Shaping a minibinder against a nucleoside diphosphate kinase regulator

The surface this binder covers, on the nucleoside diphosphate kinase regulator from Tistrella, has two neighbouring parts. A helix and its adjoining loop offer methionine, leucine and alanines alongside an arginine and an aspartate, while a second helical segment adds a proline and another arginine. The binder is a helical miniprotein of 87 residues. However plausible they look, all structures and binding effects here are computed, not measured.

Target sequence: MNNESLQHAPAIPAQPPPVMLGESDYDRLSALADMAAVEPGSAVAFLAAELDRATIVADDELPGDVVAMHRRLAYRADDGAEHQAMLVFPRQADIAANRVSILTPVGAALIGLRTGASIAWRDRMGRERHLTVTAVG

Starting binder: MSRRFRSKEEEADYYLKLLAERIRRFPRMSPEEKERVVEESIRVIERYAKHSPKIDALIDAFLALDDPHKFYIAEKLEEALERARRR

In silico complex, binder last:
């Protein structure tokens, strides 16, 4: 069942895609989410929700087409722009090198998604936007 | 605190949870209290850097704060972590 009272038109399903994480990423991200201050609507809050629903596998069992920390990926926003990124921890962030912090709305939304998956996220203005993973690796 | 722990990792987890509570209140602390939290964070890093993979999350938690000194604090903690893991 979708997030029913707020579901988009039938062409955009409300069901979020599966999230899969390797054990190492899960442990490190969980520790971060447990320690950070959590404000409603923040990237930390979103990340915590994604971790709560994730399927956890051994690191060597994580498929290569799943978004993971320190893997290269490409994604498309609903404005048609395509972006290159690597999800990193906050102290490693560098926009000029396409290293995107996990504690941004985009980073928290994309972690653990498979190529082809789409997810909704909220921009800084509070508007719902969609992101699609177009490539991993 | 006079707790007995079964492992260094369990011990680290305990102190990391205590620090997490203080970090959540960090923006409202006096400058003196903030300094004490940073000093304790350094001690936790020095003591547990080789025993807990969660130590990295401590530095990242400071970077999640809306505090004007967060990058300076993170740099100090990063230096402590690097030293502790090299030894």
């Amino acid at each position: 069942m979708n997030n029913e009272s707020l579901q988009h038109a039938p062409a955009i399903p409300a069901q979020p895609p599966p999230v899969m994480l390797g054990e190492s990423d899960y442990d490190r991200l969980s520790a971060l989410a447990d320690m950070a201050a959590v404000e409603p609507g923040s990237a930390v809050a979103f990340l915590a929700a994604e971790l709560d629903r994730a399927t956890i596998v051994a690191d060597d069992e994580l498929p290569g087409d799943v978004v993971a920390m320190h893997r290269r990926l490409a994604y498309r926003a609903d404005d048609g722009a395509e972006h290159q990124a690597m999800l990193v921890f906050p102290r490693q962030a560098d926009i000029a090198a396409n290293r995107v912090s996990i504690l941004t709305p985009v980073g928290a939304a994309l972690i653990g998604l498979r190529t082809g998956a789409s997810i909704a996220w909220r921009d800084r203005m509070g508007r719902e936007r969609h992101l699609t993973v177009t490539a991993v690796g | 605190m006079s707790r007995r722990f079964r492992s260094k990792e369990e011990e680290a987890d305990y102190y990391l949870k205590l620090l997490a509570e203080r970090i959540r209140r960090f923006p409202r602390m006096s400058p003196e209290e903030k300094e004490r939290v940073v000093e304790e964070s350094i001690r936790v890093i020095e003591r547990y850097a080789k025993h807990s993979p969660k130590i990295d999350a401590l530095i990242d938690a400071f970077l999640a704060l809306d505090d004007p000194h967060k990058f300076y604090i993170a740099e100090k903690l990063e230096e402590a972590l690097e030293r502790a893991r090299r030894r």

Each round makes one or more swaps in the incumbent, the best binder so far.

Q: Would the binder be predicted to bind better or worse after L16W/A20W?

A: Far worse, apparently. Leu16 and Ala20, in the binder's first helix, both rest against target Met35. With tryptophan at both, no reliable binding arrangement emerges. Two large rings probably crowd the methionine, though their separate effects are unknown. The starting design stays.

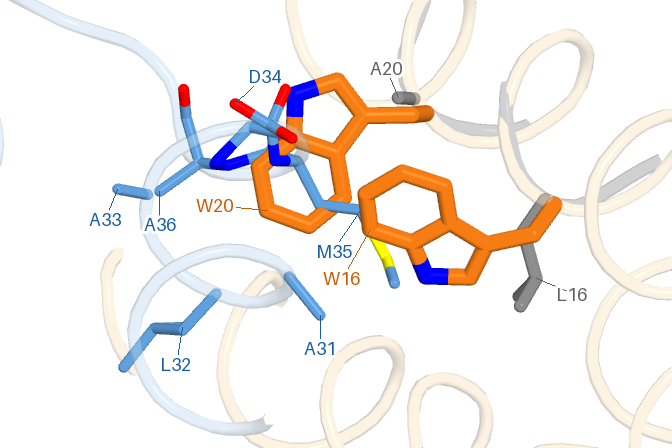
L16W/A20W laid onto the earlier design's pose near target Asp34, Met35 and Ala36, with old side chains gray, new ones orange and target residues blue. Dashes in these pictures mark polar contacts in a single prediction; the text follows the consensus of the predictions, so the two can differ.

Q: Does I23V/D60I reduce the binder's predicted affinity for the target?

A: Yes, it seems to fall sharply. Binder Ile23, in helix 1, only grazes target Met35. Binder Asp60, in helix 3, forms a salt bridge with target Arg28, touches Leu32 and Pro90, and hydrogen-bonds to the Arg91 backbone. Isoleucine can make neither polar link, which may explain why the variant finds no dependable placement.

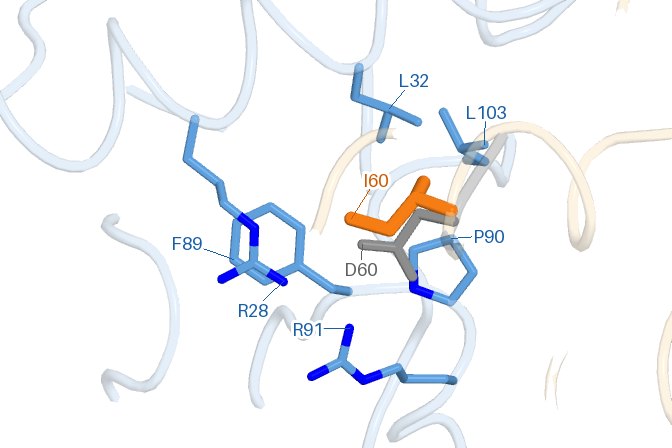
D60I laid onto the earlier design's pose near target Arg28, Leu32, Pro90 and Arg91.

Q: How does R24M/A57M alter the way the binder recognises the target?

A: Predicted recognition worsens, and the docking becomes uncertain. Binder Arg24, in helix 1, donates a hydrogen bond to the backbone of target Asp34, which a methionine side chain cannot do. Binder Ala57, in helix 3, nestles against target Ala31 and Leu32, where a longer chain may not fit. Either swap could be responsible.

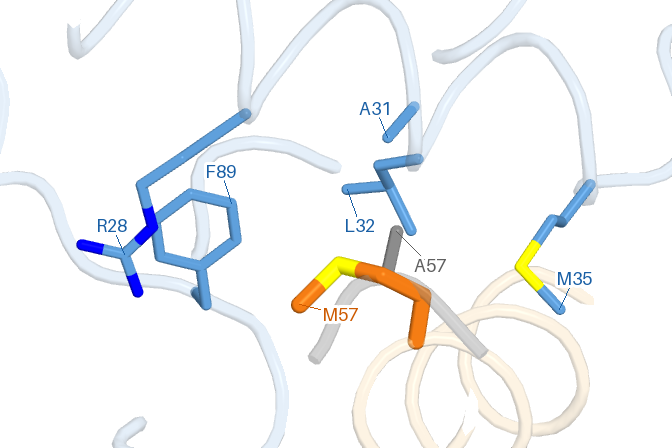
A57M with target Arg28, Ala31, Leu32, Met35 and Phe89.

Q: What is the net effect on binding when the incumbent takes on R24K/D66N?

A: A predicted net gain. Binder Lys24 keeps the hydrogen bond to the backbone of target Asp34 and also lies against target Ala36 and Ala37, whose methyl groups suit its slender hydrocarbon stem. Binder position 66, in a loop, has no lasting target contact before or after. Lysine is the likelier cause, but is not tested alone. Both swaps carry forward.

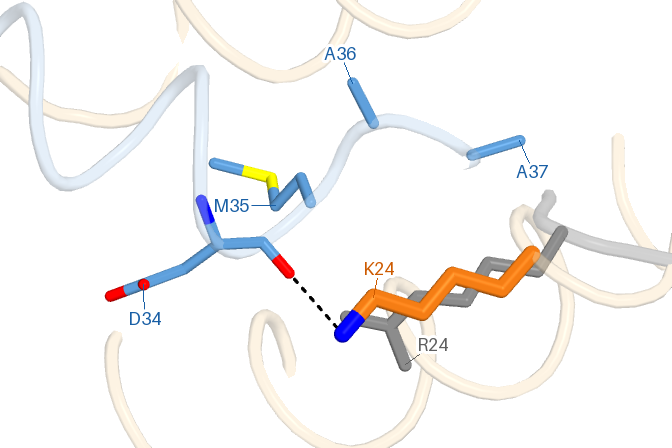
R24K with target Asp34, Met35, Ala36 and Ala37.

Q: Relative to the incumbent, is the D56E variant a tighter or a looser binder?

A: Neither; computed affinity is about the same. Binder Asp56, in helix 3, touches target Arg28 and forms a salt bridge with Arg91. The longer glutamate bridges to both arginines, but exposed charge pairs compete with water, so the addition may be worth little. The incumbent keeps Asp56.

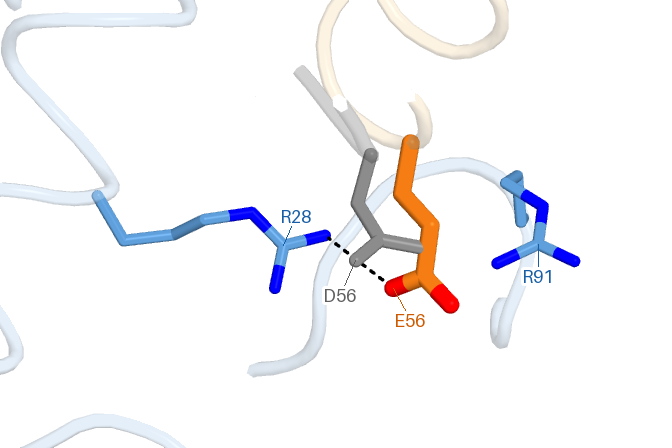
D56E with target Arg28 and Arg91.

Q: Does K24Y/D56Q favour or disfavour binding?

A: It strongly disfavours predicted binding, leaving no trustworthy complex. A stiff ring replaces the flexible binder lysine beside target Asp34, Ala36 and Ala37, while glutamine removes a charge that pairs with target Arg91. Poor fit and weaker attraction may both contribute.

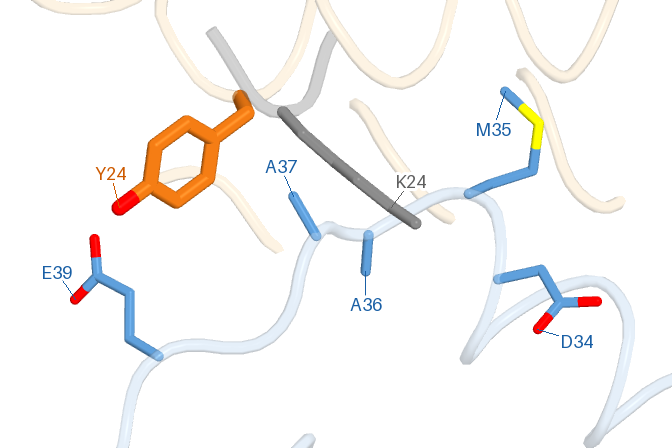
K24Y with target Asp34, Met35, Ala36, Ala37 and Glu39.

Q: Would the binder be expected to bind better or worse after I23Y/D60E?

A: Much worse, with no settled position on the target. Binder Ile23 only brushes target Met35 and Ala37, and tyrosine adds bulk there. Glutamate preserves the charge of binder Asp60, but its extra length may upset the fit among target Arg28, Leu32, Pro90 and Arg91. The two effects cannot be separated.

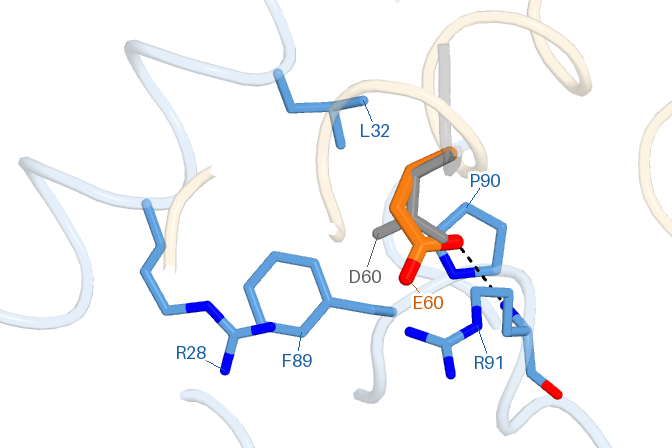
D60E with target Arg28, Leu32, Phe89, Pro90 and Arg91.

Q: Does I59Y/A61F reduce affinity for the target?

A: Yes, modelled affinity drops steeply. In binder helix 3, Ile59 leans on target Arg91 and Ala61 on target Met35. With aromatic rings at both, the binder cannot be placed reliably. Overcrowding is plausible, particularly where phenylalanine replaces a mere methyl group.

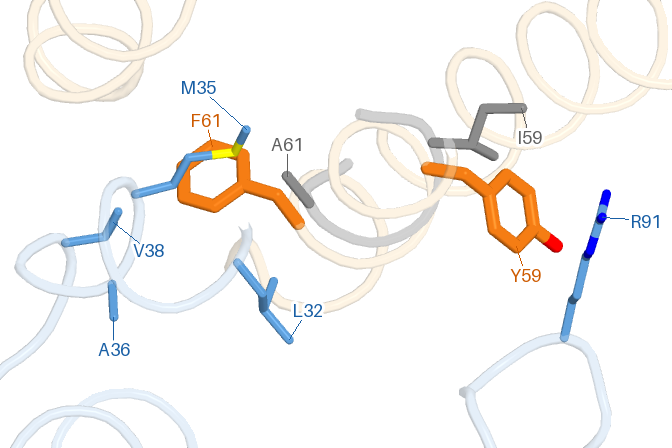
I59Y/A61F with target Leu32, Met35, Ala36, Val38 and Arg91.

Q: How does L63E alter recognition of the target?

A: Predicted recognition worsens greatly. Binder Leu63, in helix 3, covers target Pro90 and Arg91. Glutamate might seem a natural partner for the arginine, yet this swap alone leaves no convincing complex. The position probably needs a nonpolar side chain against the proline ring.

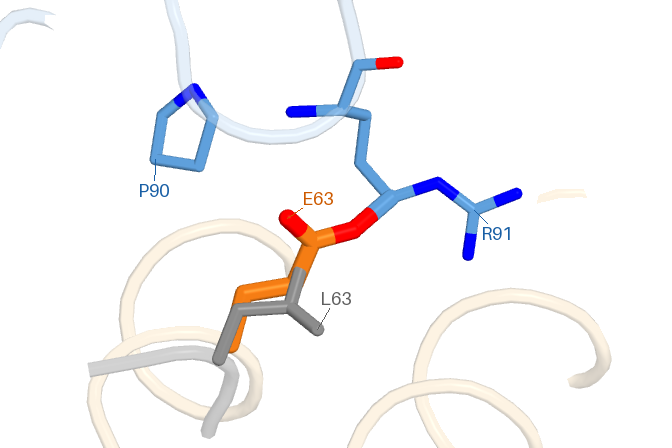
L63E with target Pro90 and Arg91.

Q: What is the net effect on binding of A20I/L63D?

A: A large predicted loss, with no clear docking arrangement. Aspartate again puts charge where binder Leu63 meets target Pro90 and Arg91, and isoleucine enlarges binder Ala20 beside target Met35. The result fits a nonpolar preference at position 63, although both swaps may hurt.

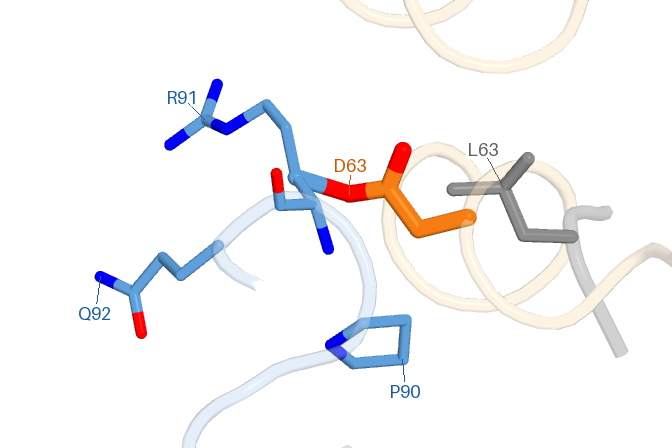
L63D with target Pro90, Arg91 and Gln92.

Q: Is the D56W variant a tighter or a looser binder than the incumbent?

A: Looser, by prediction. Binder Trp56 lies against target Arg28 and Arg91, but cannot reproduce the aspartate's salt bridge to Arg91. Since glutamate is tolerated here, negative charge seems more useful than a broad ring between these arginines.

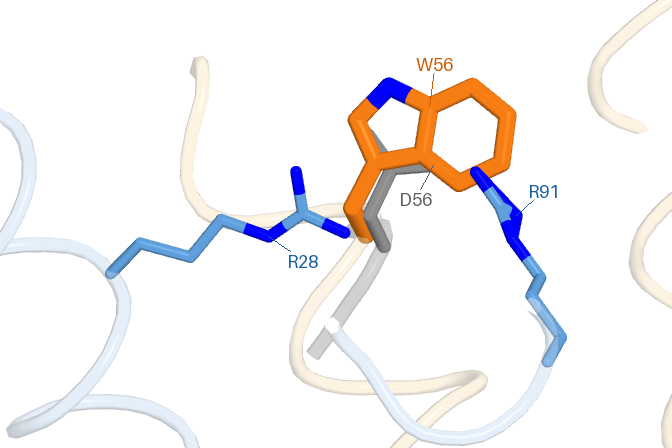
D56W with target Arg28 and Arg91.

Q: Does A57L/D60W favour or disfavour binding to the target?

A: It heavily disfavours computed binding, and the binder's placement is unresolved. Leucine adds bulk where binder Ala57 meets target Ala31 and Leu32. Tryptophan removes the salt bridge from binder Asp60 to target Arg28 and demands much more room. Together they may hold helix 3 away from the surface.

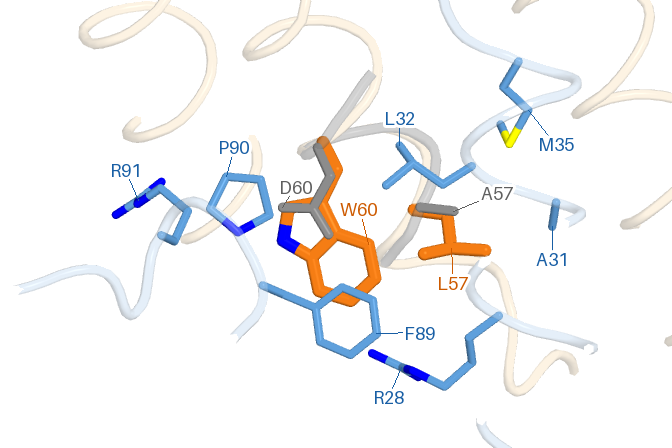
A57L/D60W with target Arg28, Ala31, Leu32, Pro90 and Arg91.

Q: Would the binder be predicted to bind better or worse after A20I/P53K?

A: Far worse, with no reliable fit. Branched isoleucine may crowd target Met35 where binder Ala20 fits. Binder Pro53 makes no persistent target contact, but replacing it could loosen the loop before helix 3. Each enlargement of Ala20 has come with another swap, so its role remains an inference.

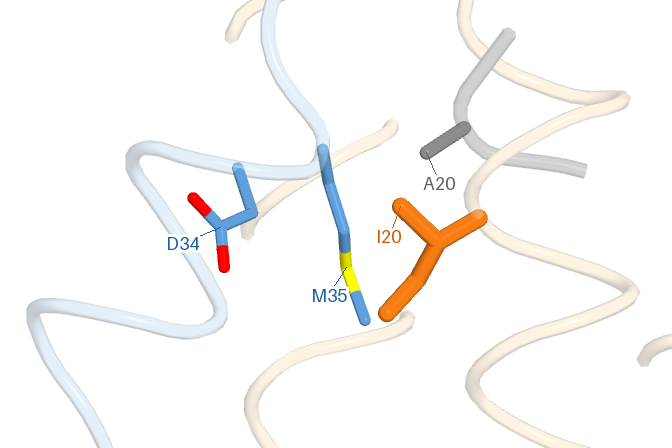
A20I with target Asp34 and Met35.

Q: Does D60A reduce the binder's affinity?

A: Yes, predicted affinity falls a long way, and no well-defined complex remains. Alanine removes the carboxylate that binder Asp60 offers target Arg28 and presents less surface to target Leu32, Pro90 and Arg91. This lone swap adds no bulk, so the aspartate itself appears to matter.

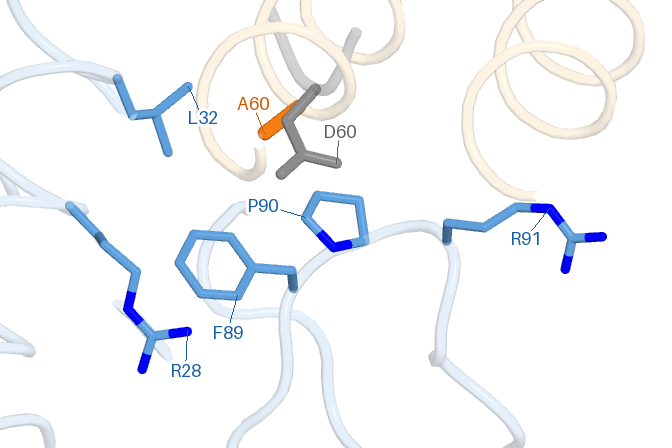
D60A with target Arg28, Leu32, Phe89, Pro90 and Arg91.

Q: How does D56S/D60E alter the way the binder recognises its target?

A: Modelled recognition becomes much poorer, and the binding geometry is uncertain. Serine gives up the salt bridge from binder Asp56 to target Arg91, while glutamate lengthens the acid facing target Arg28. Both variants containing D60E fare badly, hinting that reach matters as well as charge, though neither isolates it.

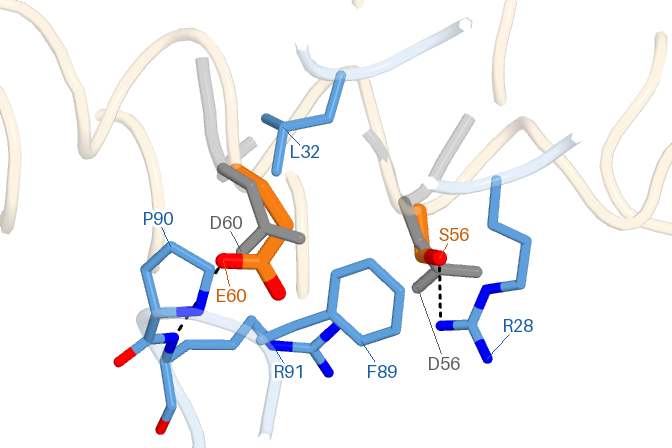
D56S/D60E with target Arg28, Leu32, Phe89, Pro90 and Arg91.

Q: What is the net effect on binding when the incumbent acquires E78Y/L81G?

A: A computed net gain. In binder helix 4, Tyr78 keeps the glutamate's contact with target Arg91 but loses its salt bridge. Position 81, in the same helix, has no sustained target contact as leucine or glycine. Elsewhere, binder Lys24 and Lys54 now reach target Met35, while binder Asp56 leaves target Arg28. The interface may be resettling, through either swap or both. Both carry forward.

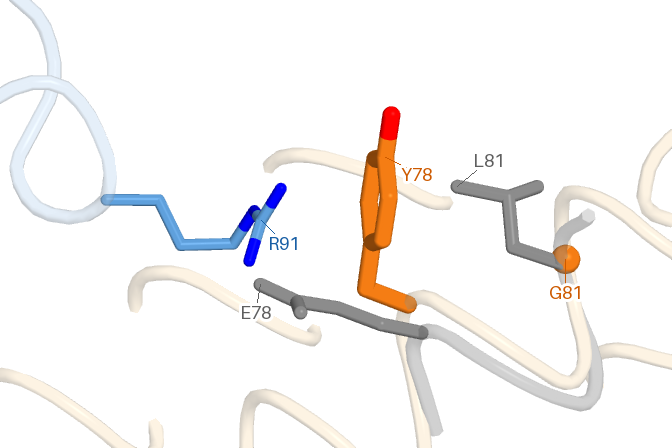
E78Y/L81G with target Arg91.

Q: Relative to the incumbent, is the L58F variant tighter or looser?

A: Tighter, by prediction. Binder position 58, in helix 3, touches target Met35 before and after, and an aromatic face may suit methionine's polarisable sulfur better. Binder Glu82 gains a salt bridge to target Arg91, while binder Leu16, Lys54 and Ala57 lose contact with target Met35, perhaps as the ring takes over. Phe58 joins the incumbent.

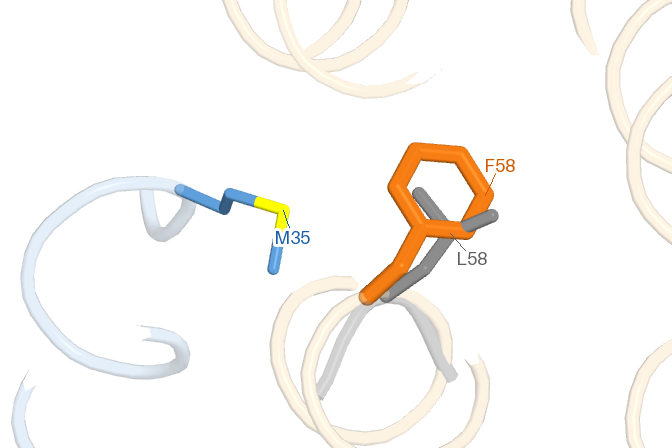
L58F with target Met35.

Q: Does E75Q favour or disfavour binding?

A: It disfavours predicted binding. Binder Glu75, in helix 4, forms a salt bridge with target Arg91, whereas the similarly sized but neutral glutamine holds no lasting contact. The bridge from binder Glu82 also disappears. New contacts from binder Lys54 to target Met35 and binder Leu63 to target Arg91 apparently fail to compensate. Glu75 stays.

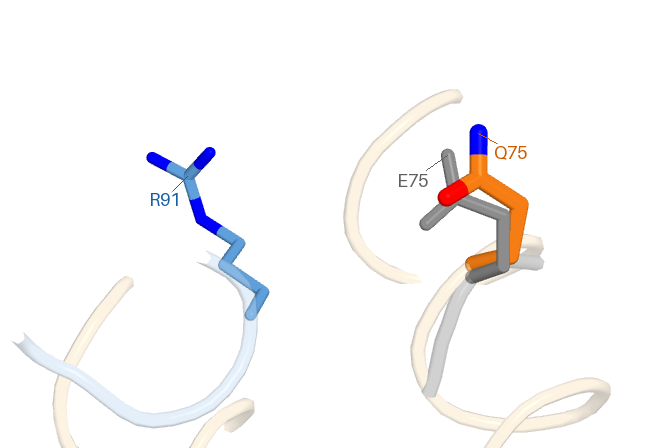
E75Q with target Arg91.

Q: Would the binder bind better or worse after V38I/Y78E?

A: Neither; binding is expected to be similar. Binder position 38, in helix 2, has no regular target contact either way. Binder Glu78 and Asp56 gain salt bridges to target Arg91, with Asp56 adding a backbone hydrogen bond, but binder Glu75 and Glu82 lose their bridges and Asp60 leaves target Leu32. The arginine seems simply to trade partners, suggesting that tyrosine is not essential. The incumbent stays.

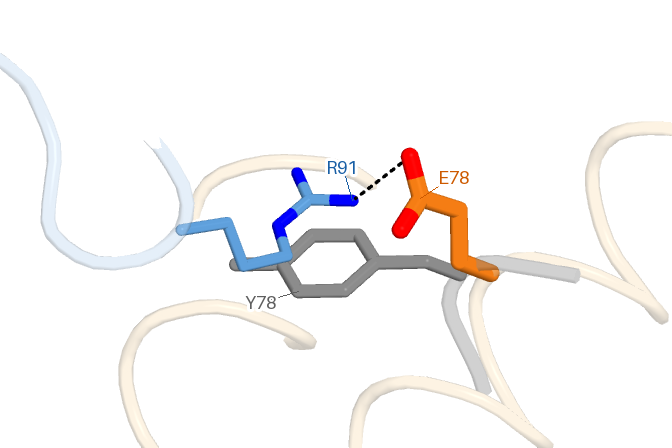
Y78E with target Arg91.

The best design overall carries R24K/L58F/D66N/E78Y/L81G and is predicted to bind far better than the start, in a confidently modelled complex.

Final binder: MSRRFRSKEEEADYYLKLLAERIKRFPRMSPEEKERVVEESIRVIERYAKHSPKIDAFIDAFLALNDPHKFYIAEKLYEAGERARRR

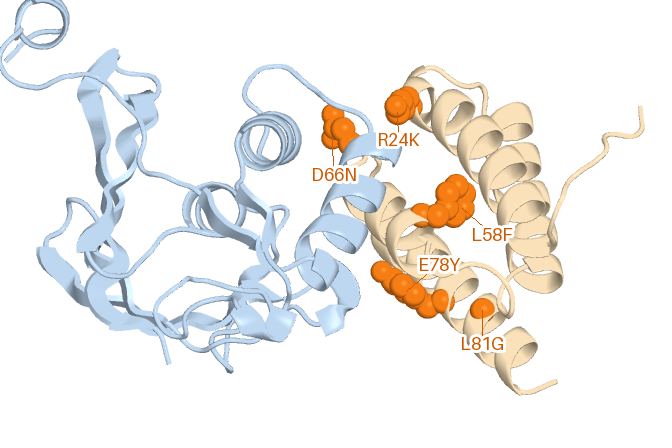
The whole final complex, with the target pale blue, the binder pale orange and side chains that differ from the start as orange spheres.

The predictions favour a close, largely nonpolar fit around target Met35, with phenylalanine at binder position 58 and alanines at 20 and 61. Binder Ala57 and Lys54 extend that surface over target Ala31, and Ala57 also meets target Leu32. Lysine suits binder position 24, where it hydrogen-bonds to the target's Asp34 backbone and lies along the following loop.

Across the rest of the site, they favour aspartate at binder position 60 to pair with target Arg28, and nonpolar leucine at 63 against target Pro90. Target Arg91 is best served by nearby acids, notably binder Glu75, joined by Glu82. Binder position 56 accepts either acid, and 78 appears to accept tyrosine or glutamate.

The predictions argue most directly against trimming binder Asp60, putting an acid at 63, neutralising Glu75 or placing tryptophan at 56. Larger side chains at 20, 57 and 61, glutamate at 60, and methionine or tyrosine at 24 also look risky, though that evidence comes only from paired swaps.